# Fitting an antibody to the sheet of an HPr protein

Exposed methionine, leucine and tyrosine side chains share this site with many glutamates and a few basic residues. A binder must cover the greasy patches without stranding a charge that would otherwise be surrounded by water. The site is mostly β-sheet, with adjoining loops and helix, on an HPr family phosphocarrier protein from Bacillaceae.

Target sequence: MILERFTVTDKMGIHARPATKLVQTANKFTSNIYLGFGETQVNMKSITGIMTLGIAEGMNIEVMTEGEDEREAFQTLCELIEKECIGISSKAIS

Starting antibody Fv: VH: EVQLQQSGPELVKPGASVKVSCKASGYTSNLLFVYWVKQNHGESLEWIAYISLENGKAFYNQKFQGKATVTLDKSSSTAFMHLNSLTSEDSAVYYCARIGFSRIFWGQGTLVTVSA VL: QAVVTQESALTTSPGETVTLTCRSSTGAVTSGYFVNWVQEKPDHLFSGLIGVTDRRLPGVPARFSGSLTGDKAVLTITGAQTEDEAIYFCALHYSRNMVFGGGTKLTVL

Predicted starting complex, target first:
């Protein structure tokens, strides 16, 4: 399993458009993919799961990938989050 | 609150197999994995395997490949670890733990004694 | 396989701040690790303390905190109490490798 932390930069938070992109991308992989927020986590392959969290700009989230293709899933999701301006990594600049 | 109840102690002969159970009770949401852990006489801990509560897929410490098999019965909220071809070096206390991002629960342990 | 190193023993006094460290032989413990801290009390009673590096679990006293400092995971007990006398394990999970530290025996005198 591989973990990454992001600060949400989308002004509307993780609303329907970024949530749809996350779900579509996550469903390309066989790994389990989780979005952590506060005291809970949800399956990133579920649009309903993501939308119920109500994640706003400036909030911190965790992304975790776990499975046989976890590394490929992790790289693709991190690139998507940054490219689409959904968030920026909270760890050191890579 | 989650409680993990493991099966009772096992006293077995070399070459036998054992199956350790780990039943969860209480509110189990936001738990992602079941981990299996061996505690040796020197009180060191070794990870054996974990199994995903999402899809039942397991991953093993290479050291325990072929020794341990872990499975999950979702309908009973019970995880299992099967140890085969036991030797005296397998005598230990074995733990299950259920882990999520902000929830961690440990079972009480199961003593396995392999007596020649 | 990675070796995870902790202090074998530490002694402190009630009210003092004590820091336990957790280091990997394969490199820095980064934010990419799933880091847990576990307390073992007498008769093999294991309780989770910290998940995801710094997330204090429900019911864990506020004096316990987790962090990454330099290349290592750290458990800090701010204002130690006599009931904190225990063995503390870190568990590091990255990719398909999970390794426990050797455990730190904390004595509170």
């Amino acid at each position: 399993m591989i973990l990454e932390r992001f600060t949400v930069t989308d002004k509307m938070g993780i609303h329907a458009r970024p949530a749809t992109k996350l779900v579509q991308t996550a469903n390309k992989f066989t790994s389990n993919i989780y979005l952590g927020f506060g005291e809970t986590q949800v399956n990133m392959k579920s649009i309903t799961g993501i939308m119920t969290l109500g994640i706003a700009e400036g909030m911190n989230i965790e992304v975790m990938t776990e499975g046989e293709d976890e590394r490929e899933a992790f790289q693709t999701l991190c690139e998507l989050i940054e490219k689409e301006c959904i968030g920026i990594s909270s760890k050191a600049i890579s | 609150e989650v409680q993990l109840q493991q099966s009772g102690p096992e006293l077995v002969k070399p070459g036998a197999s054992v199956k350790v159970s780990c039943k969860a009770s209480g509110y189990t949401s936001n738990l992602l994995f079941v981990y299996w852990v061996k505690q040796n006489h020197g009180e060191s801990l070794e990870w054996i395997a974990y199994i995903s509560l999402e899809n039942g897929k397991a991953f093993y410490n290479q050291k325990f490949q072929g020794k341990a098999t872990v499975t999950l019965d979702k309908s009973s909220s019970t995880a299992f670890m099967h140890l085969n071809s036991l030797t005296s070096e397998d005598s230990a206390v074995y733990y299950c733990a259920r882990i999520g991002f902000s929830r961690i629960f440990w079972g009480q342990g199961t003593l396995v004694t392999v007596s020649a | 396989q990675a070796v995870v190193t902790q202090e074998s023993a530490l002694t402190t006094s009630p009210g003092e701040t004590v820091t336990l460290t957790c280091r990997s032989s394969t490199g820095a413990v980064t934010s990419g690790y799933f880091v847990n801290w576990v307390q073992e009390k007498p008769d093999h009673l294991f309780s989770g303390l910290i998940g995801v590096t710094d997330r204090r679990l429900p019911g864990v006293p506020a004096r316990f905190s987790g962090s990454l400092t330099g290349d290592k995971a750290v458990l800090t007990i701010t204002g130690a109490q006599t009931e904190d006398e225990a063995i503390y394990f870190c568990a590091l999970h990255y990719s398909r490798n999970m390794v426990f530290g050797g455990g730190t025996k904390l004595t509170v005198l």

H: and L: mark the antibody's heavy and light chains, unprefixed residues belong to the target, and numbering runs sequentially along each chain. Every structure and binding outcome here is computed, not measured. Each trial mutates the reference, meaning the best design so far, and is compared with it.

## Trial 1: H:101 and L:55

Flagging F to L at position H:101 and R to P at position L:55: binding is predicted to be looser than the reference's.

In CDR-H3, H:F101 lies across L3, G36, Q41, E62 and M64, and its backbone hydrogen-bonds to Q41. Leucine keeps only the packing against Q41 and M64. In CDR-L2, proline has no donor to replace the hydrogen bond from L:R55 to the G38 backbone. Either loss could be responsible.

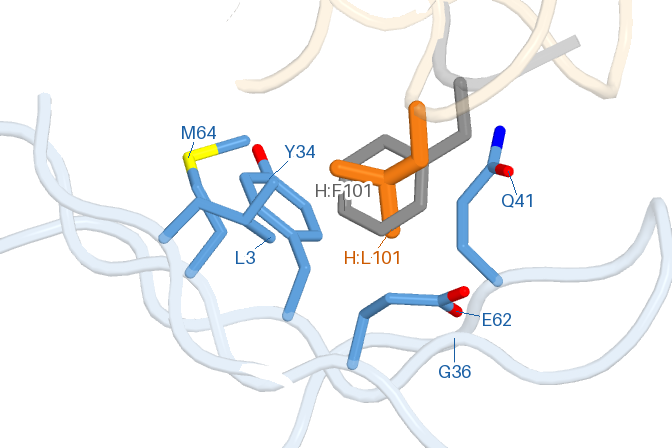
F to L at H:101 beside L3, Q41 and M64, with the old side chain gray, the new one orange and target residues blue. In every panel, a dashed line is a polar contact in that particular model; the description keeps to bonds found in a majority of the models.

## Trial 2: H:52 and H:101

The predicted affinity class for S to E at position H:52 and F to W at position H:101 is severely compromised.

No reliable complex emerges, so explanations are tentative. Glutamate replaces a small CDR-H2 residue that hydrogen-bonds to N32, bringing negative charge to an acidic surface. Tryptophan may be too bulky for the space phenylalanine fills.

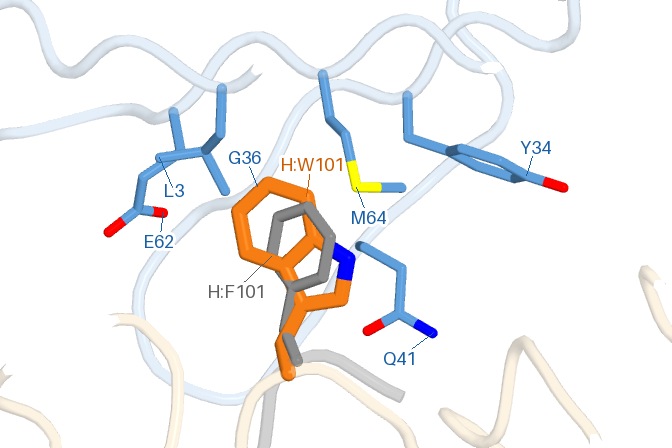
F to W at H:101, with Y34, G36, Q41 and M64.

## Trial 3: L:31 and L:95

In silico, S to T at both positions L:31 and L:95 should raise affinity.

In CDR-L1, L:S31 only grazes the target, whereas L:T31 hydrogen-bonds to E4. In CDR-L3, L:T95 keeps the backbone hydrogen bond with M1 and trades a hydrogen bond to E70 for packing against I2. Threonine retains the hydroxyl and adds a methyl, which plausibly suits this mixed surface. Both mutations enter the reference.

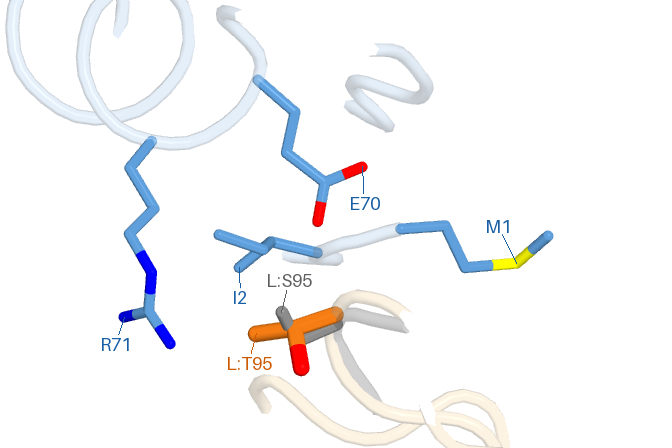
S to T at L:95, with M1, I2 and E70.

## Trial 4: L:31 and L:95

Flagging T to D at position L:31 and T to S at position L:95: the model expects looser binding.

L:D31 gains a salt bridge with K91 but loses the hydrogen bond to E4, which a carboxylate would tend to repel. L:S95 regains E70 and releases I2. The backbone pairing of L:G32 with L3 also disappears, so the new salt bridge may not repay the losses along the target's first strand.

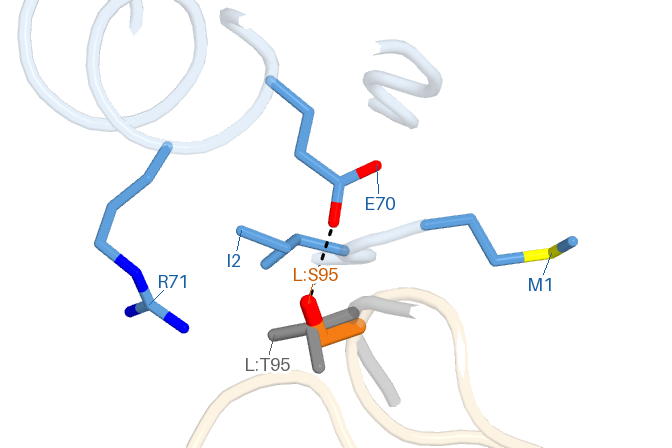
T to S at L:95, with M1, I2 and E70.

## Trial 5: H:54 and L:94

For E to I at position H:54 and Y to V at position L:94, the computed affinity class is badly compromised.

In the reference, H:E54 rests against N32 and hydrogen-bonds to N43, while L:Y94 contacts I2. Isoleucine cannot make that hydrogen bond, and valine has less reach than tyrosine. The variant cannot be placed dependably, so neither explanation can be checked.

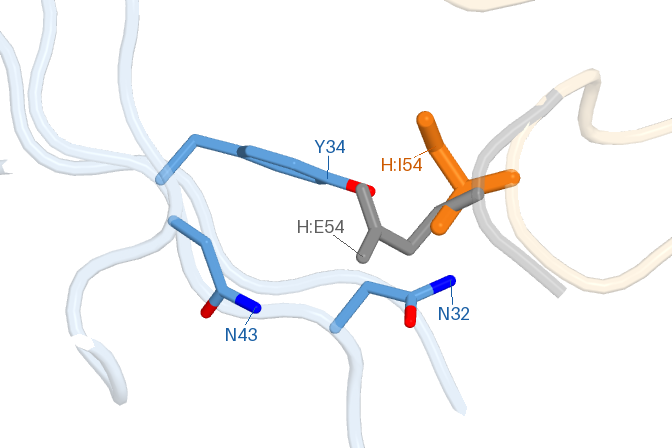
E to I at H:54, with N32, Y34 and N43.

## Trial 6: L:58 and L:96

In silico, P to N at position L:58 and R to F at position L:96 should lower affinity sharply.

Position L:58 goes from no lasting contact to brushing E39. L:F96 lies against G67 and E68 but cannot donate arginine's hydrogen bond to the G67 backbone. L:T31 also loses E4, and L:T95 loses M1 and I2, suggesting that the light chain's hold on the first strand is disturbed.

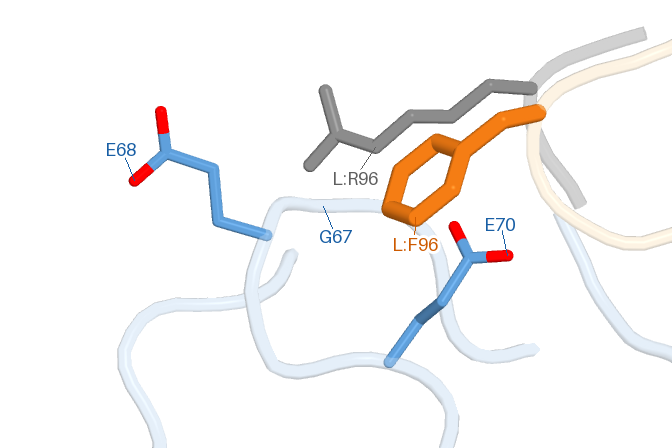
R to F at L:96, with G67, E68 and E70.

## Trial 7: H:31 and H:101

Flagging L to T at position H:31 and F to L at position H:101: predicted binding is about the same as the reference's.

Either residue at H:31 only skims Q41. H:L101 keeps Q41 and M64 but gives up G36 and E62, while H:R103 gains a salt bridge with E39 that may compensate. Leucine's tolerance here casts suspicion on the proline in trial 1, although the backgrounds differ.

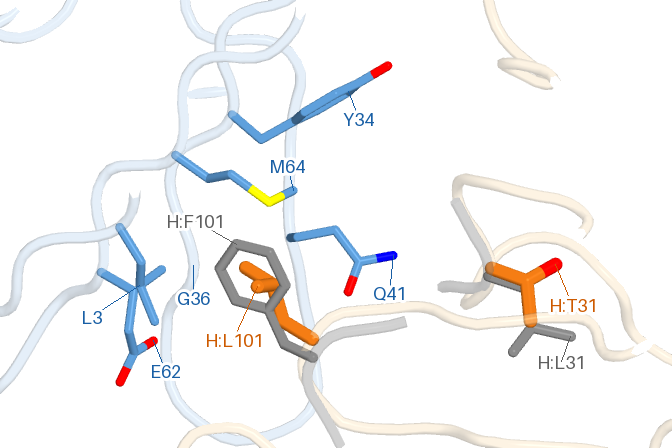
F to L at H:101 and L to T at H:31, with G36, Q41 and M64.

## Trial 8: H:102 and L:95

The modelled affinity class for S to T at position H:102 and T to S at position L:95 is essentially unaltered.

H:T102 keeps serine's contact with E39 and adds a hydrogen bond to its backbone. L:S95 holds M1 but lets go of I2. The gain and loss may cancel, or both may be minor.

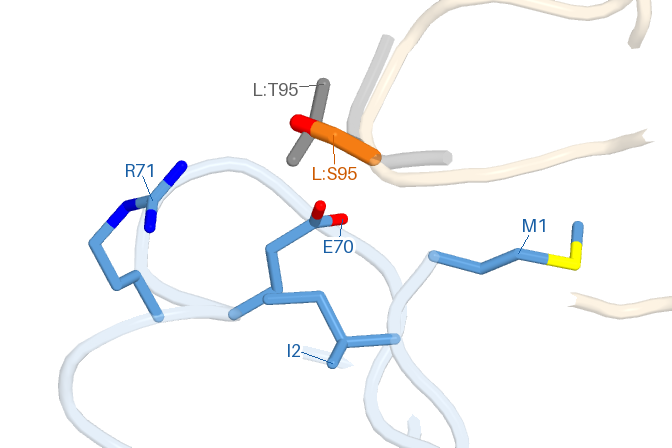
T to S at L:95, with M1, I2 and R71.

## Trial 9: H:59 and L:55

In silico, F to H at position H:59 and R to K at position L:55 should raise affinity.

H:F59 hardly reaches E66, whereas histidine's polar ring hydrogen-bonds to it. L:K55 preserves arginine's bond to the G38 backbone and salt bridge with E62, and it also packs against E62, though it remains near the like-charged R5. Both changes plausibly suit these glutamates, and both are carried forward.

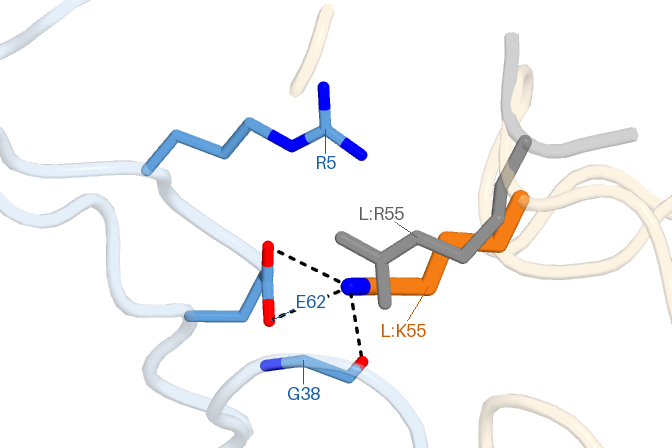
R to K at L:55, with R5, G38 and E62.

## Trial 10: H:101 and L:55

Flagging F to E at position H:101 and K to Y at position L:55: far looser binding is predicted.

The model finds no convincing arrangement. Glutamate would put a charge where phenylalanine covers Y34 and M64, close to E62. Tyrosine would remove the positive charge that pairs with that same E62.

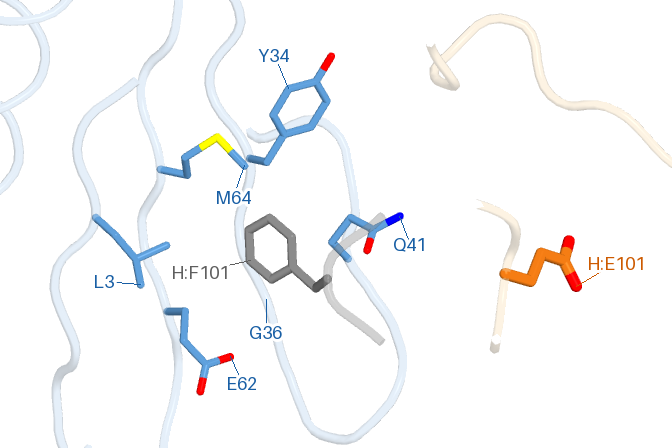
F to E at H:101, overlaid on the earlier design's pose, with Y34, E62 and M64.

## Trial 11: L:55 and L:95

The predicted affinity class for K to R at position L:55 and T to S at position L:95 is compromised.

Arginine keeps the bonds to G38 and E62 but lacks lysine's packing against E62. Serine again loses I2, and H:F101 loses Y34. Because serine is tolerated in trial 8, lysine may be the better fit at L:55, but this pair does not isolate it.

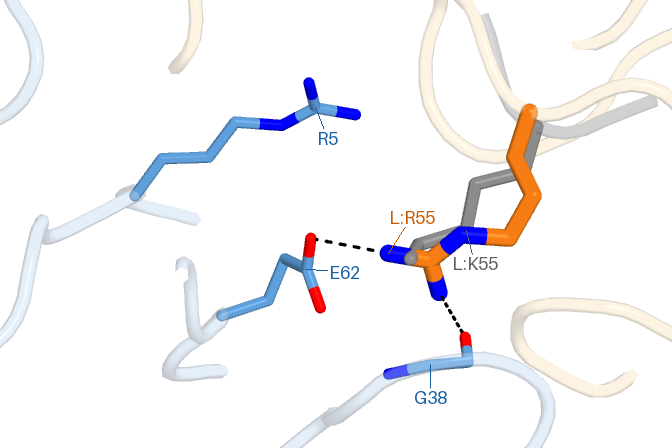
K to R at L:55, with R5, G38 and E62.

## Trial 12: H:102 and L:95

In silico, S to T at position H:102 and T to S at position L:95 should leave affinity about the same.

On the updated reference, this pair repeats its exchange from trial 8: a hydrogen bond to the E39 backbone appears and contact with I2 goes. Neither mutation is kept.

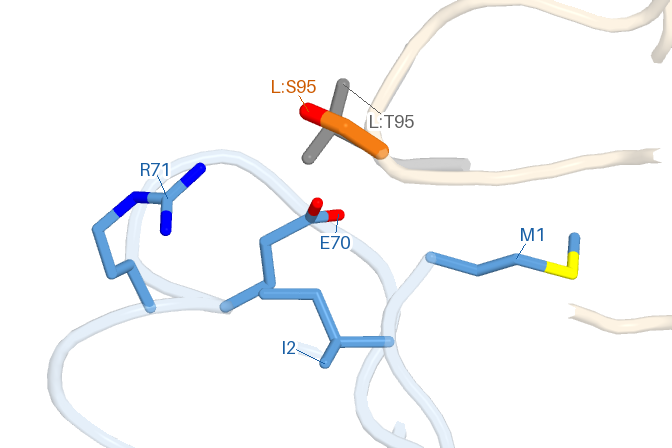
T to S at L:95, with M1, I2 and E70.

## Trial 13: H:33 and L:95

Flagging F to Y at position H:33 and T to V at position L:95: predicted binding is hard to distinguish from the reference's.

In CDR-H1, H:Y33 keeps M1, M64 and E66, adds Y34, and hydrogen-bonds to E66. H:H59 loses its own bond to E66, so one donor may simply replace another. L:V95 shifts from I2 to R71 but retains the M1 backbone bond, which needs no hydroxyl.

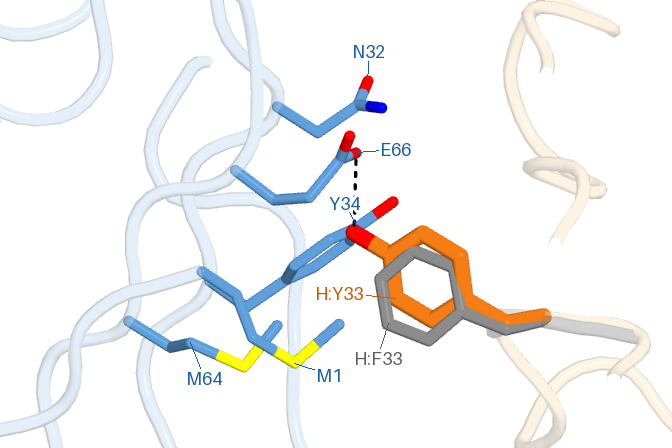
F to Y at H:33, with M1, Y34, M64 and E66.

## Trial 14: H:32 and L:32

For L to D at position H:32 and G to R at position L:32, the computed affinity class is improved.

L:R32 keeps glycine's backbone pairing with L3 and adds a salt bridge with E4 and packing against F74, despite the nearby positive K91. H:D32 largely abandons leucine's contacts with Y34 and Q41, but H:L31 takes them over, while H:N30 loses its bonds to T40 and Q41. Arginine looks the likelier contributor, though it is not tested alone. Both mutations join the reference.

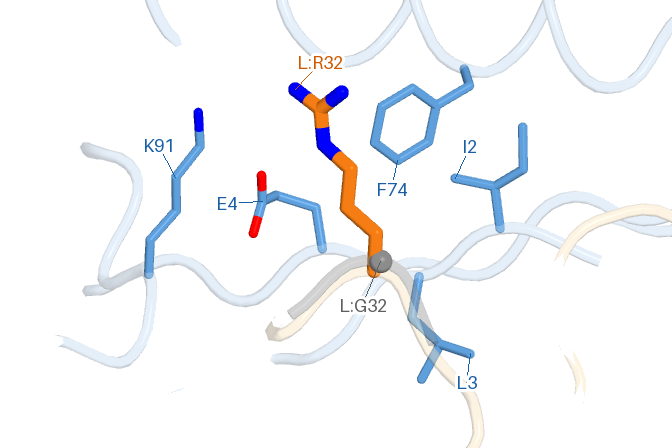
G to R at L:32, with L3, E4, F74 and K91.

## Trial 15: L:34 and L:96

In silico, F to H at position L:34 and R to H at position L:96 should not appreciably alter affinity.

L:H34 still covers M1 and also reaches L3, so a flat ring may suffice there. In this reference L:R96 makes only glancing contacts, as does its replacement, which may explain the tolerance.

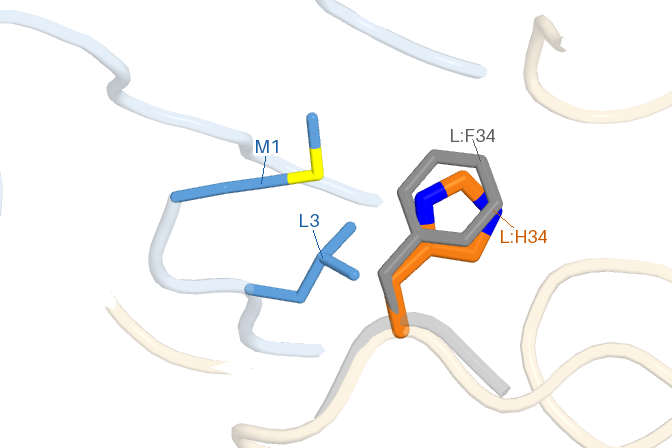
F to H at L:34, with M1 and L3.

## Trial 16: H:100 and H:101

Flagging G to K at position H:100 and F to Q at position H:101: the model expects much looser binding.

No trustworthy complex results. H:G100 only brushes Q41, but lysine could crowd the loop or change its shape. Glutamine would replace the ring over Y34, G36 and M64 with a polar amide.

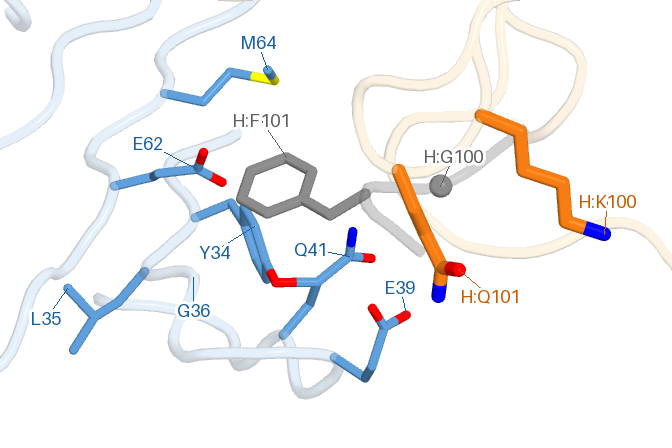
G to K at H:100 and F to Q at H:101, with Y34, G36, Q41 and M64.

## What this target wants

The best design combines the mutations of trials 3, 9 and 14 and is predicted to bind far better than the start, with a confidently modelled interface.

Final sequence: VH: EVQLQQSGPELVKPGASVKVSCKASGYTSNLDFVYWVKQNHGESLEWIAYISLENGKAHYNQKFQGKATVTLDKSSSTAFMHLNSLTSEDSAVYYCARIGFSRIFWGQGTLVTVSA VL: QAVVTQESALTTSPGETVTLTCRSSTGAVTTRYFVNWVQEKPDHLFSGLIGVTDKRLPGVPARFSGSLTGDKAVLTITGAQTEDEAIYFCALHYTRNMVFGGGTKLTVL

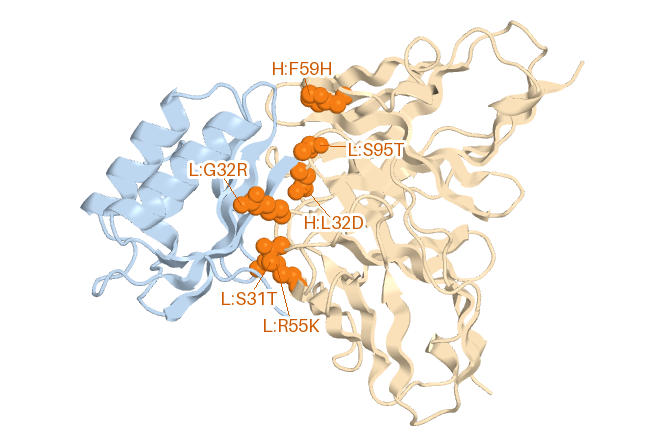
The final complex, with the target pale blue, the binder pale orange and side chains that differ from the start as orange spheres.

The predictions favor a hydrophobic center: phenylalanine, or possibly leucine, at H:101 over Q41 and M64, rings at H:33 and L:34 over M1, and H:L31 against Y34. They also favor keeping the backbone hydrogen bonds from L:32 to L3 and from L:95 to M1, where threonine adds contact with I2.

Around that center, the favored designs answer the target's glutamates with donors and positive charges: L:T31 and L:R32 for E4, L:K55 for E62, and H:Y50 and H:H59 for E66. H:S52 and H:E54 supply polar partners for N32 and N43, and L:D54 pairs with R5.

The predictions argue against tryptophan or polar residues at H:101, losing the charge at L:55, acids at L:31 or H:52, and hydrophobic replacements at H:54 or L:96. Every mutation is tested alongside another, so these warnings are inferences from pairs.